# Nanobody replacements against 7,8-dihydroneopterin aldolase

The target is 7,8-dihydroneopterin aldolase from Gammaproteobacteria.

Target sequence: MTDRIIIRDLRVRAIVGVNRWEKAAPQVVGVDLEIGADVAKAAEADEIAATVDYKRVSRDIAALAESRSYELIETMAEAIASLVLGEHGAQWVRVTARKPFALRNARDVGVVIERGDLKREDE

Starting nanobody, numbered sequentially along the chain: QVQLVESGGGVVQPGRSLRLSCAASGFNSSIFRMGWYRQAPGKQRELVASIGVIFGRTNYADSVKGRFTISRDNSKNTMYLQMNSLKPEDTAVYYCATTELIGGRITPYAHWGQGTQVTVSS

Predicted structure:
């Protein structure tokens, strides 16, 4: 069983979409993250260095979103996963990315992806 | 296709410096870290230093902290390893390599170069 750090509904500004109106201005994209972490080990040390720094993760995701444009929400989700794994030492992440107003009759449309090594071999 | 070419190795005396270069071509979006690894005779390959491709956050093996510095020059698509205060125990073949997501899984050594020899002789 893998403990997780969670970030819910991180709001970031990003250009996402294939349509001219989507490319003309940033949208507010909602991002959920689940990041594999050994919570018991982190609690024993009681140090930020022993765990994933979720404040830094959130700041980096916002910077990434503002620095690029994406045609597909899937591509943005992949970039976020790579950032968490590559810059923050995570071994597993689940990313949900949501665009509001992408469909007339839906609150949002999005994707959920999981990347990295989900299982811990402890038994 | 990703290609990595190391250069800058050689024979030096202890306490001297070398700068390794890794020229890269064919980068793709699956690559999220690059790194320098080394393998001494009869030993397993070990990570020396790595750098994230998005924000450049670095990581170092304890044995090289304070002596080695990894960096990237995005305009030249080149990664460097500055090696100061070299010791005989730094003698090894040094490789640059990528870490990538393949099939959703973290894959170290997904692409790597031929290596460059560093010899520190007393």
């Amino acid at each position: 069983m893998t403990d997780r750090i969670i970030i819910r509904d991180l709001r970031v500004r990003a250009i996402v979409g294939v349509n001219r109106w989507e490319k003309a201005a940033p949208q507010v994209v909602g991002v959920d993250l689940e990041i594999g972490a050994d919570v018991a080990k982190a609690a024993e040390a009681d140090e930020i260095a022993a765990t994933v720094d979720y404040k830094r993760v959130s700041r980096d995701i916002a910077a990434l979103a503002e620095s690029r444009s994406y045609e597909l929400i899937e591509t943005m989700a992949e970039a976020i996963a790579s950032l968490v794994l590559g810059e923050h030492g995570a071994q597993w992440v689940r990313v949900t990315a949501r665009k509001p107003f992408a469909l007339r009759n839906a609150r949002d449309v999005g994707v959920v992806i999981e990347r990295g090594d989900l299982k811990r071999e402890d038994e | 296709q990703v290609q990595l070419v190391e250069s800058g190795g050689g024979v030096v005396q202890p306490g001297r410096s070398l700068r390794l270069s890794c020229a890269a071509s064919g980068f793709n979006s699956s690559i999220f870290r690059m790194g320098w690894y080394r393998q001494a005779p009869g030993k397993q390959r070990e990570l020396v230093a790595s750098i994230g491709v998005i924000f450049g956050r670095t990581n170092y093996a304890d044995s090289v902290k304070g002596r080695f510095t990894i960096s990237r020059d995005n305009s030249k698509n080149t990664m460097y390893l500055q090696m100061n205060s070299l010791k005989p125990e730094d003698t090894a073949v040094y490789y640059c390599a990528t870490t990538e997501l393949i099939g959703g899984r973290i894959t170290p050594y997904a692409h790597w170069g031929q290596g460059t020899q560093v010899t520190v002789s007393s």

All structures and binding outcomes here are a model's predictions, and none has been measured.

## Trial 1: Leu101→Asp

In the starting design, our first baseline, CDR3 residue Leu101 rests against the target's Leu85 and Arg115. With aspartate in its place, predicted affinity decreases sharply. The model can no longer place the nanobody reliably, probably because a short, charged side chain is costly to bury against Leu85, even with an arginine nearby.

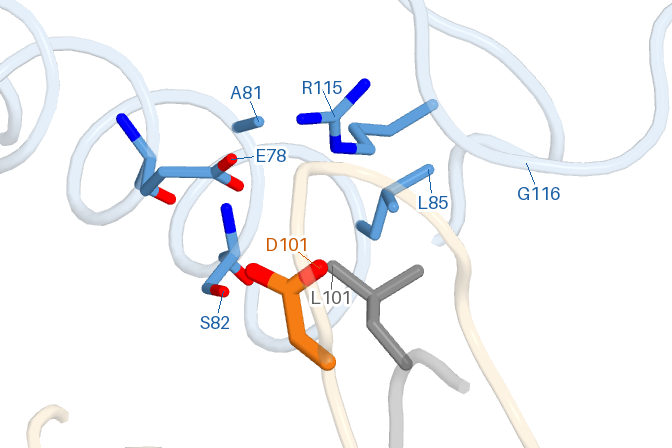
Leu101→Asp laid onto the baseline's pose, with the old side chain gray, the new one orange, and target residues including Leu85 and Arg115 blue. Only one of the repeated predictions is pictured each time, with dashes for its possible hydrogen bonds; some don't hold up in repeat predictions, and the text doesn't count them.

## Trial 2: Arg57→Tyr

Arg57 in CDR2 forms a salt bridge with target Asp60 and a backbone hydrogen bond to Glu87, while touching the target's Arg56 and lying near its Arg59. The predicted effect of tyrosine is positive, and this variant becomes the baseline.

Tyr57 keeps the backbone bond, hydrogen-bonds to Asp60 and lies against target Arg56, Asp60, Glu87 and His88. Broader packing and relief from the neighboring positive charges likely outweigh the lost salt bridge.

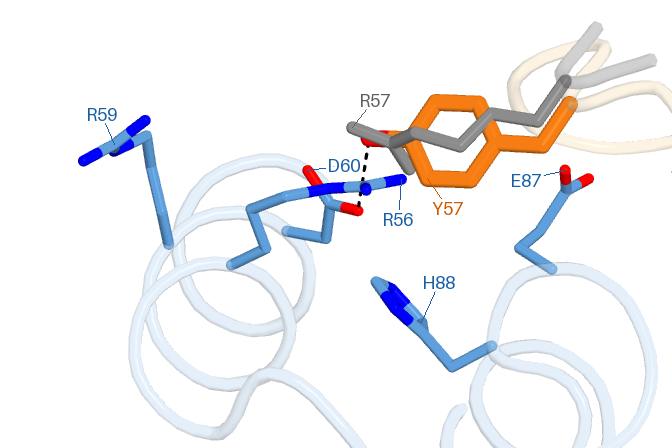
Arg57→Tyr with target Arg56, Arg59, Asp60, Glu87 and His88.

## Trial 3: Arg33→Ser

CDR1's Arg33 leans on target Gly86 and hydrogen-bonds to its backbone. Serine is predicted to be harmful, so arginine stays. Ser33 only grazes Gly86, apparently too short to make the bond, and the binder's Ile106 also loses its contact with target Leu85.

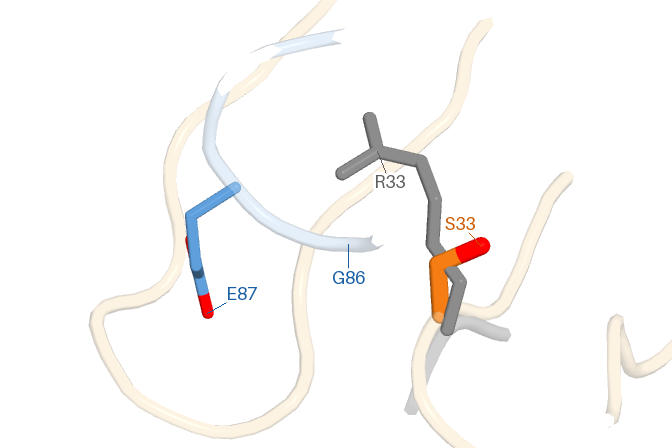
Arg33→Ser beside target Gly86 and Glu87.

## Trial 4: Tyr57→His

The binder's Tyr57 touches target Arg56, Asp60, Glu87 and His88, with hydrogen bonds to both acidic residues. The histidine variant is far less likely to bind, by the model, and is set aside. Its placement is too uncertain to read contacts from, but the smaller ring may be unable to cover this patch and still reach Asp60.

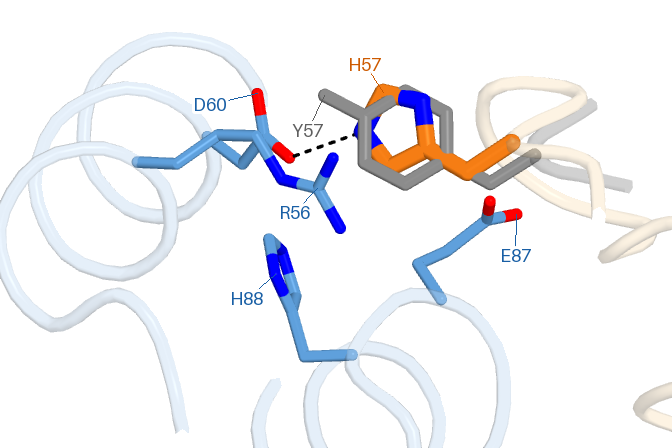
Tyr57→His with target Arg56, Asp60, Glu87 and His88.

## Trial 5: Gly52→Leu

Gly52 in CDR2 makes only glancing contact with target Gly86 and Glu87. Leucine has a strongly negative predicted effect, and glycine is kept. Leu52 does press against Glu87, but the nanobody now sits differently on the target, suggesting that the original arrangement has no room for so large a side chain.

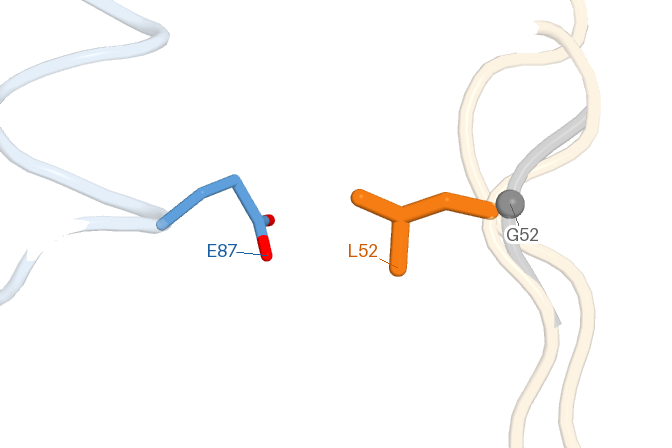
Gly52→Leu near target Glu87, with the old binder laid onto the new pose.

## Trial 6: Leu101→Trp

This trial returns to the binder's Leu101, which contacts target Leu85 and Arg115. Tryptophan is predicted to be very harmful, so the baseline stands. No dependable binding arrangement emerges. Together with the aspartate result, this suggests that the site needs a side chain that is both nonpolar and moderate in size.

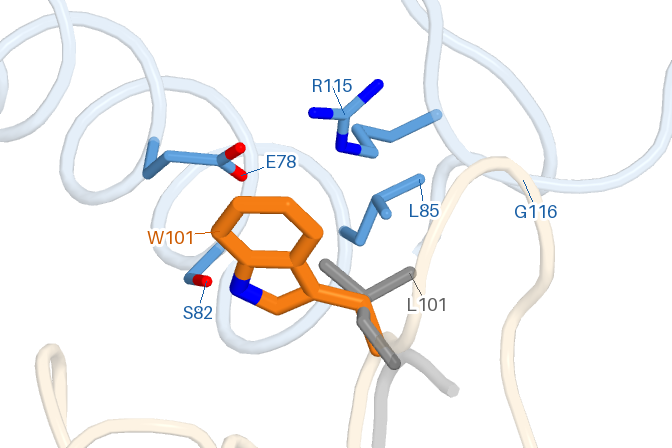
Leu101→Trp laid onto the baseline's pose, near target Ser82, Leu85 and Arg115.

## Trial 7: Arg105→Ser

Arg105 in CDR3 lies against Asp117, on a target loop, and forms a salt bridge with it. Predicted affinity is about the same with serine, and the baseline keeps arginine. Ser105 hydrogen-bonds to Asp117 instead. That bond may compensate, or the salt bridge may contribute little, as is common where water competes for the charges.

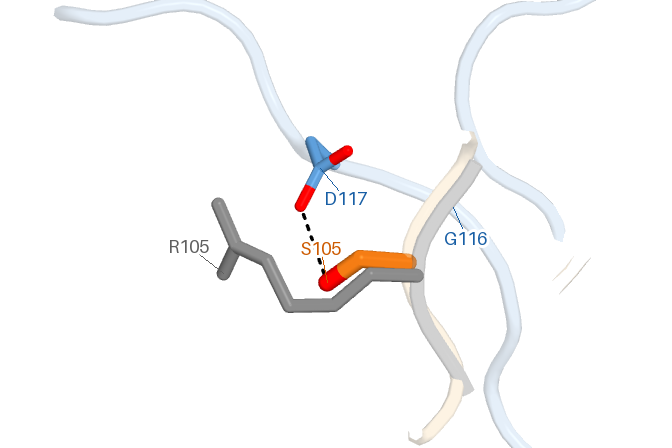
Arg105→Ser beside target Gly116 and Asp117.

## Trial 8: Phe55→Val

CDR2's Phe55 meets the target's helical residues Asp60, Leu83 and Glu87, and its backbone hydrogen-bonds to Glu87. Predicted affinity increases with valine, which joins Tyr57 in the baseline.

Val55 retains all those interactions, while the binder's Ile106 loses a backbone hydrogen bond to target Asp117, so the contacts do not explain the gain. A compact side chain may simply fit more easily against the helices.

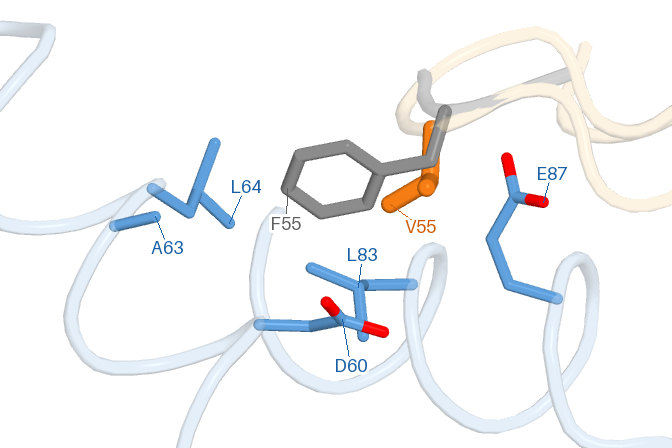
Phe55→Val among target Asp60, Ala63, Leu64, Leu83 and Glu87.

## Trial 9: Phe32→Ile

Phe32 in CDR1 covers Ser82, Leu85 and Gly86 on a target helix. By the model, the isoleucine variant is more likely to bind, and it becomes the baseline. Ile32 touches the same residues, which leaves the reason open. Perhaps a branched aliphatic group follows the helix surface better than a flat ring.

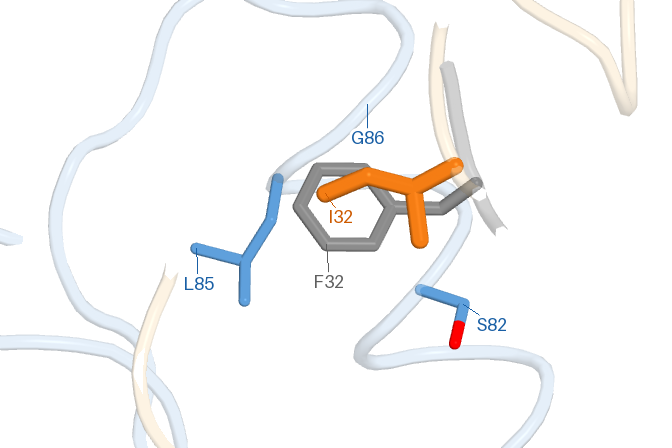
Phe32→Ile with target Ser82, Leu85 and Gly86.

## Trial 10: Ile102→Val

Ile102 sits in CDR3 without any lasting contact with the target. Valine is predicted to be harmless, but it brings no gain and is not adopted. Val102 does not engage the target either, so trimming a carbon here presumably leaves the interface alone.

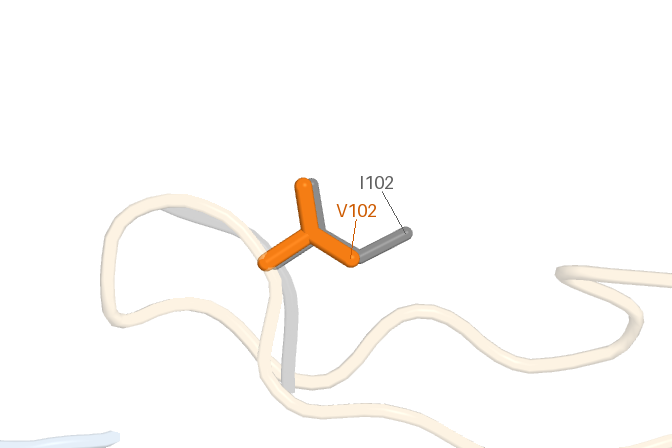
Ile102→Val, with no target residue close enough to draw.

## Trial 11: Val53→Arg

Val53 in CDR2 hydrogen-bonds to target Glu87 through its backbone. The predicted effect of arginine is neutral, and valine stays. Arg53 preserves that bond without adding a salt bridge, while neighboring Ile54 stops packing against Glu87. The position probably tolerates such different side chains because its contribution comes from the main chain.

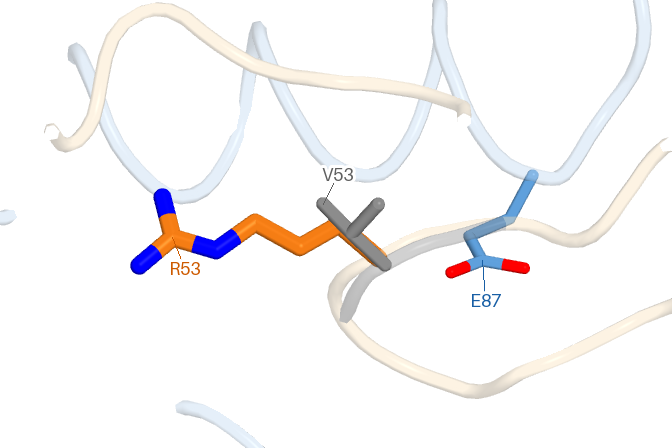
Val53→Arg near target Glu87.

## Trial 12: Pro108→Glu

Pro108, further along CDR3, has no consistent partner on the target. Glutamate leaves predicted affinity essentially unchanged and is not carried forward. Glu108 finds no partner either, and the loop seems not to depend on proline's rigidity.

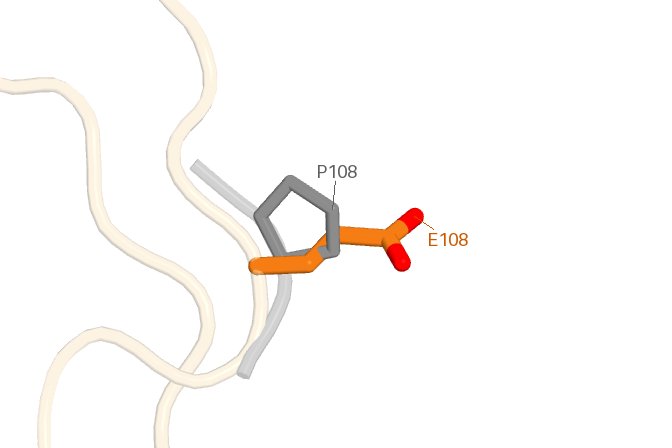
Pro108→Glu, with no target residue within drawing range.

## Trial 13: Ile106→Asp

CDR3's Ile106 nestles against target Leu85, Gln91 and Gly116. Aspartate makes the nanobody much less likely to bind, by the model, so isoleucine remains. The modelled complex becomes unreliable. As at position 101, the likely cause is a charge replacing a nonpolar group that covers Leu85.

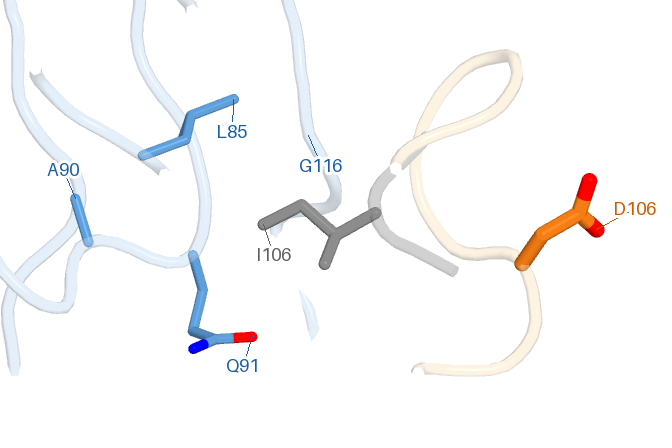
Ile106→Asp laid onto the baseline's pose, with target Leu85, Ala90, Gln91 and Gly116.

## Trial 14: Asn28→Thr

Asn28 in CDR1 makes no persistent contact with the target. Predicted affinity hardly moves with threonine, and the baseline is retained. Thr28 also stays unengaged, which probably explains why either small polar residue will do.

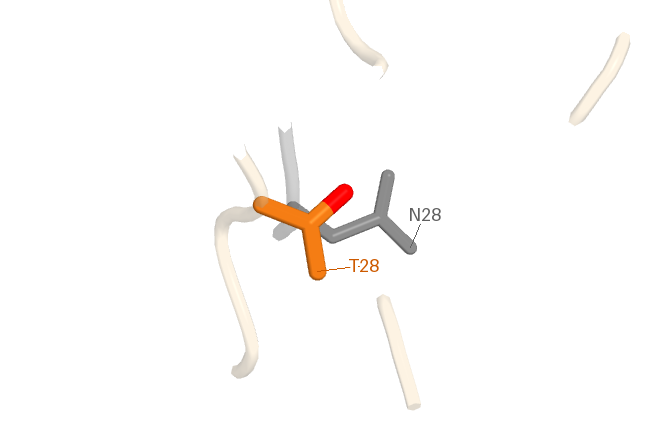
Asn28→Thr, with no target residue near enough to show.

## Trial 15: Gly104→Ser

Gly104 in CDR3 shares a backbone-to-backbone hydrogen bond with target Gly116. The replacement is predicted to be neither helpful nor harmful, so glycine stays. Ser104 makes the same bond, suggesting that the loop can accommodate a small side chain here.

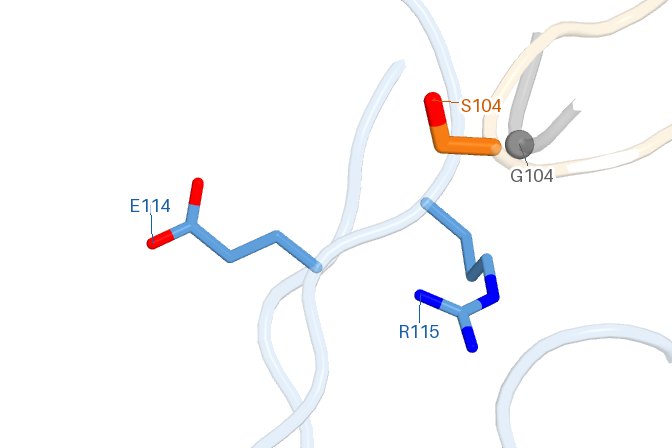
Gly104→Ser near target Glu114 and Arg115.

## The design with Phe32→Ile, Phe55→Val and Arg57→Tyr

The best design in the series carries these three replacements. By the model, it is far more likely to bind than the starting nanobody, and its interface is predicted with confidence.

Final sequence: QVQLVESGGGVVQPGRSLRLSCAASGFNSSIIRMGWYRQAPGKQRELVASIGVIVGYTNYADSVKGRFTISRDNSKNTMYLQMNSLKPEDTAVYYCATTELIGGRITPYAHWGQGTQVTVSS

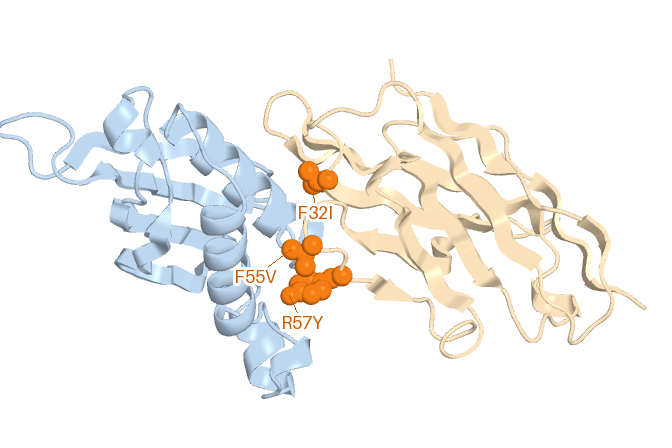
The whole final complex, with the target pale blue, the binder pale orange, and the side chains that differ from the start as orange spheres.

## What this target wants from a binder

The predictions favor a binder that gathers its loops around the target's helical stretch from Ser82 to Glu87. Target Leu85 is covered by medium-sized aliphatic side chains, the binder's Ile32, Leu101 and Ile106. The binder's Ile54 and Val55 meet target Leu83, and its long Arg33 reaches the backbone of Gly86. At binder positions 32 and 55, isoleucine and valine respectively are preferred to phenylalanine.

Target Glu87 is held by backbone hydrogen bonds from binder residues 53 through 57, an arrangement that seems to benefit from glycine at 52. At position 57 the model prefers tyrosine, which can hydrogen-bond to target Asp60 without bringing a positive charge near the target's arginines.

The predictions argue against aspartate at binder positions 101 and 106, extra bulk at 52 and 101, serine at 33 and histidine at 57. Positions 28, 53, 102, 104, 105 and 108 each tolerate the one replacement tried, with no clear gain in predicted affinity.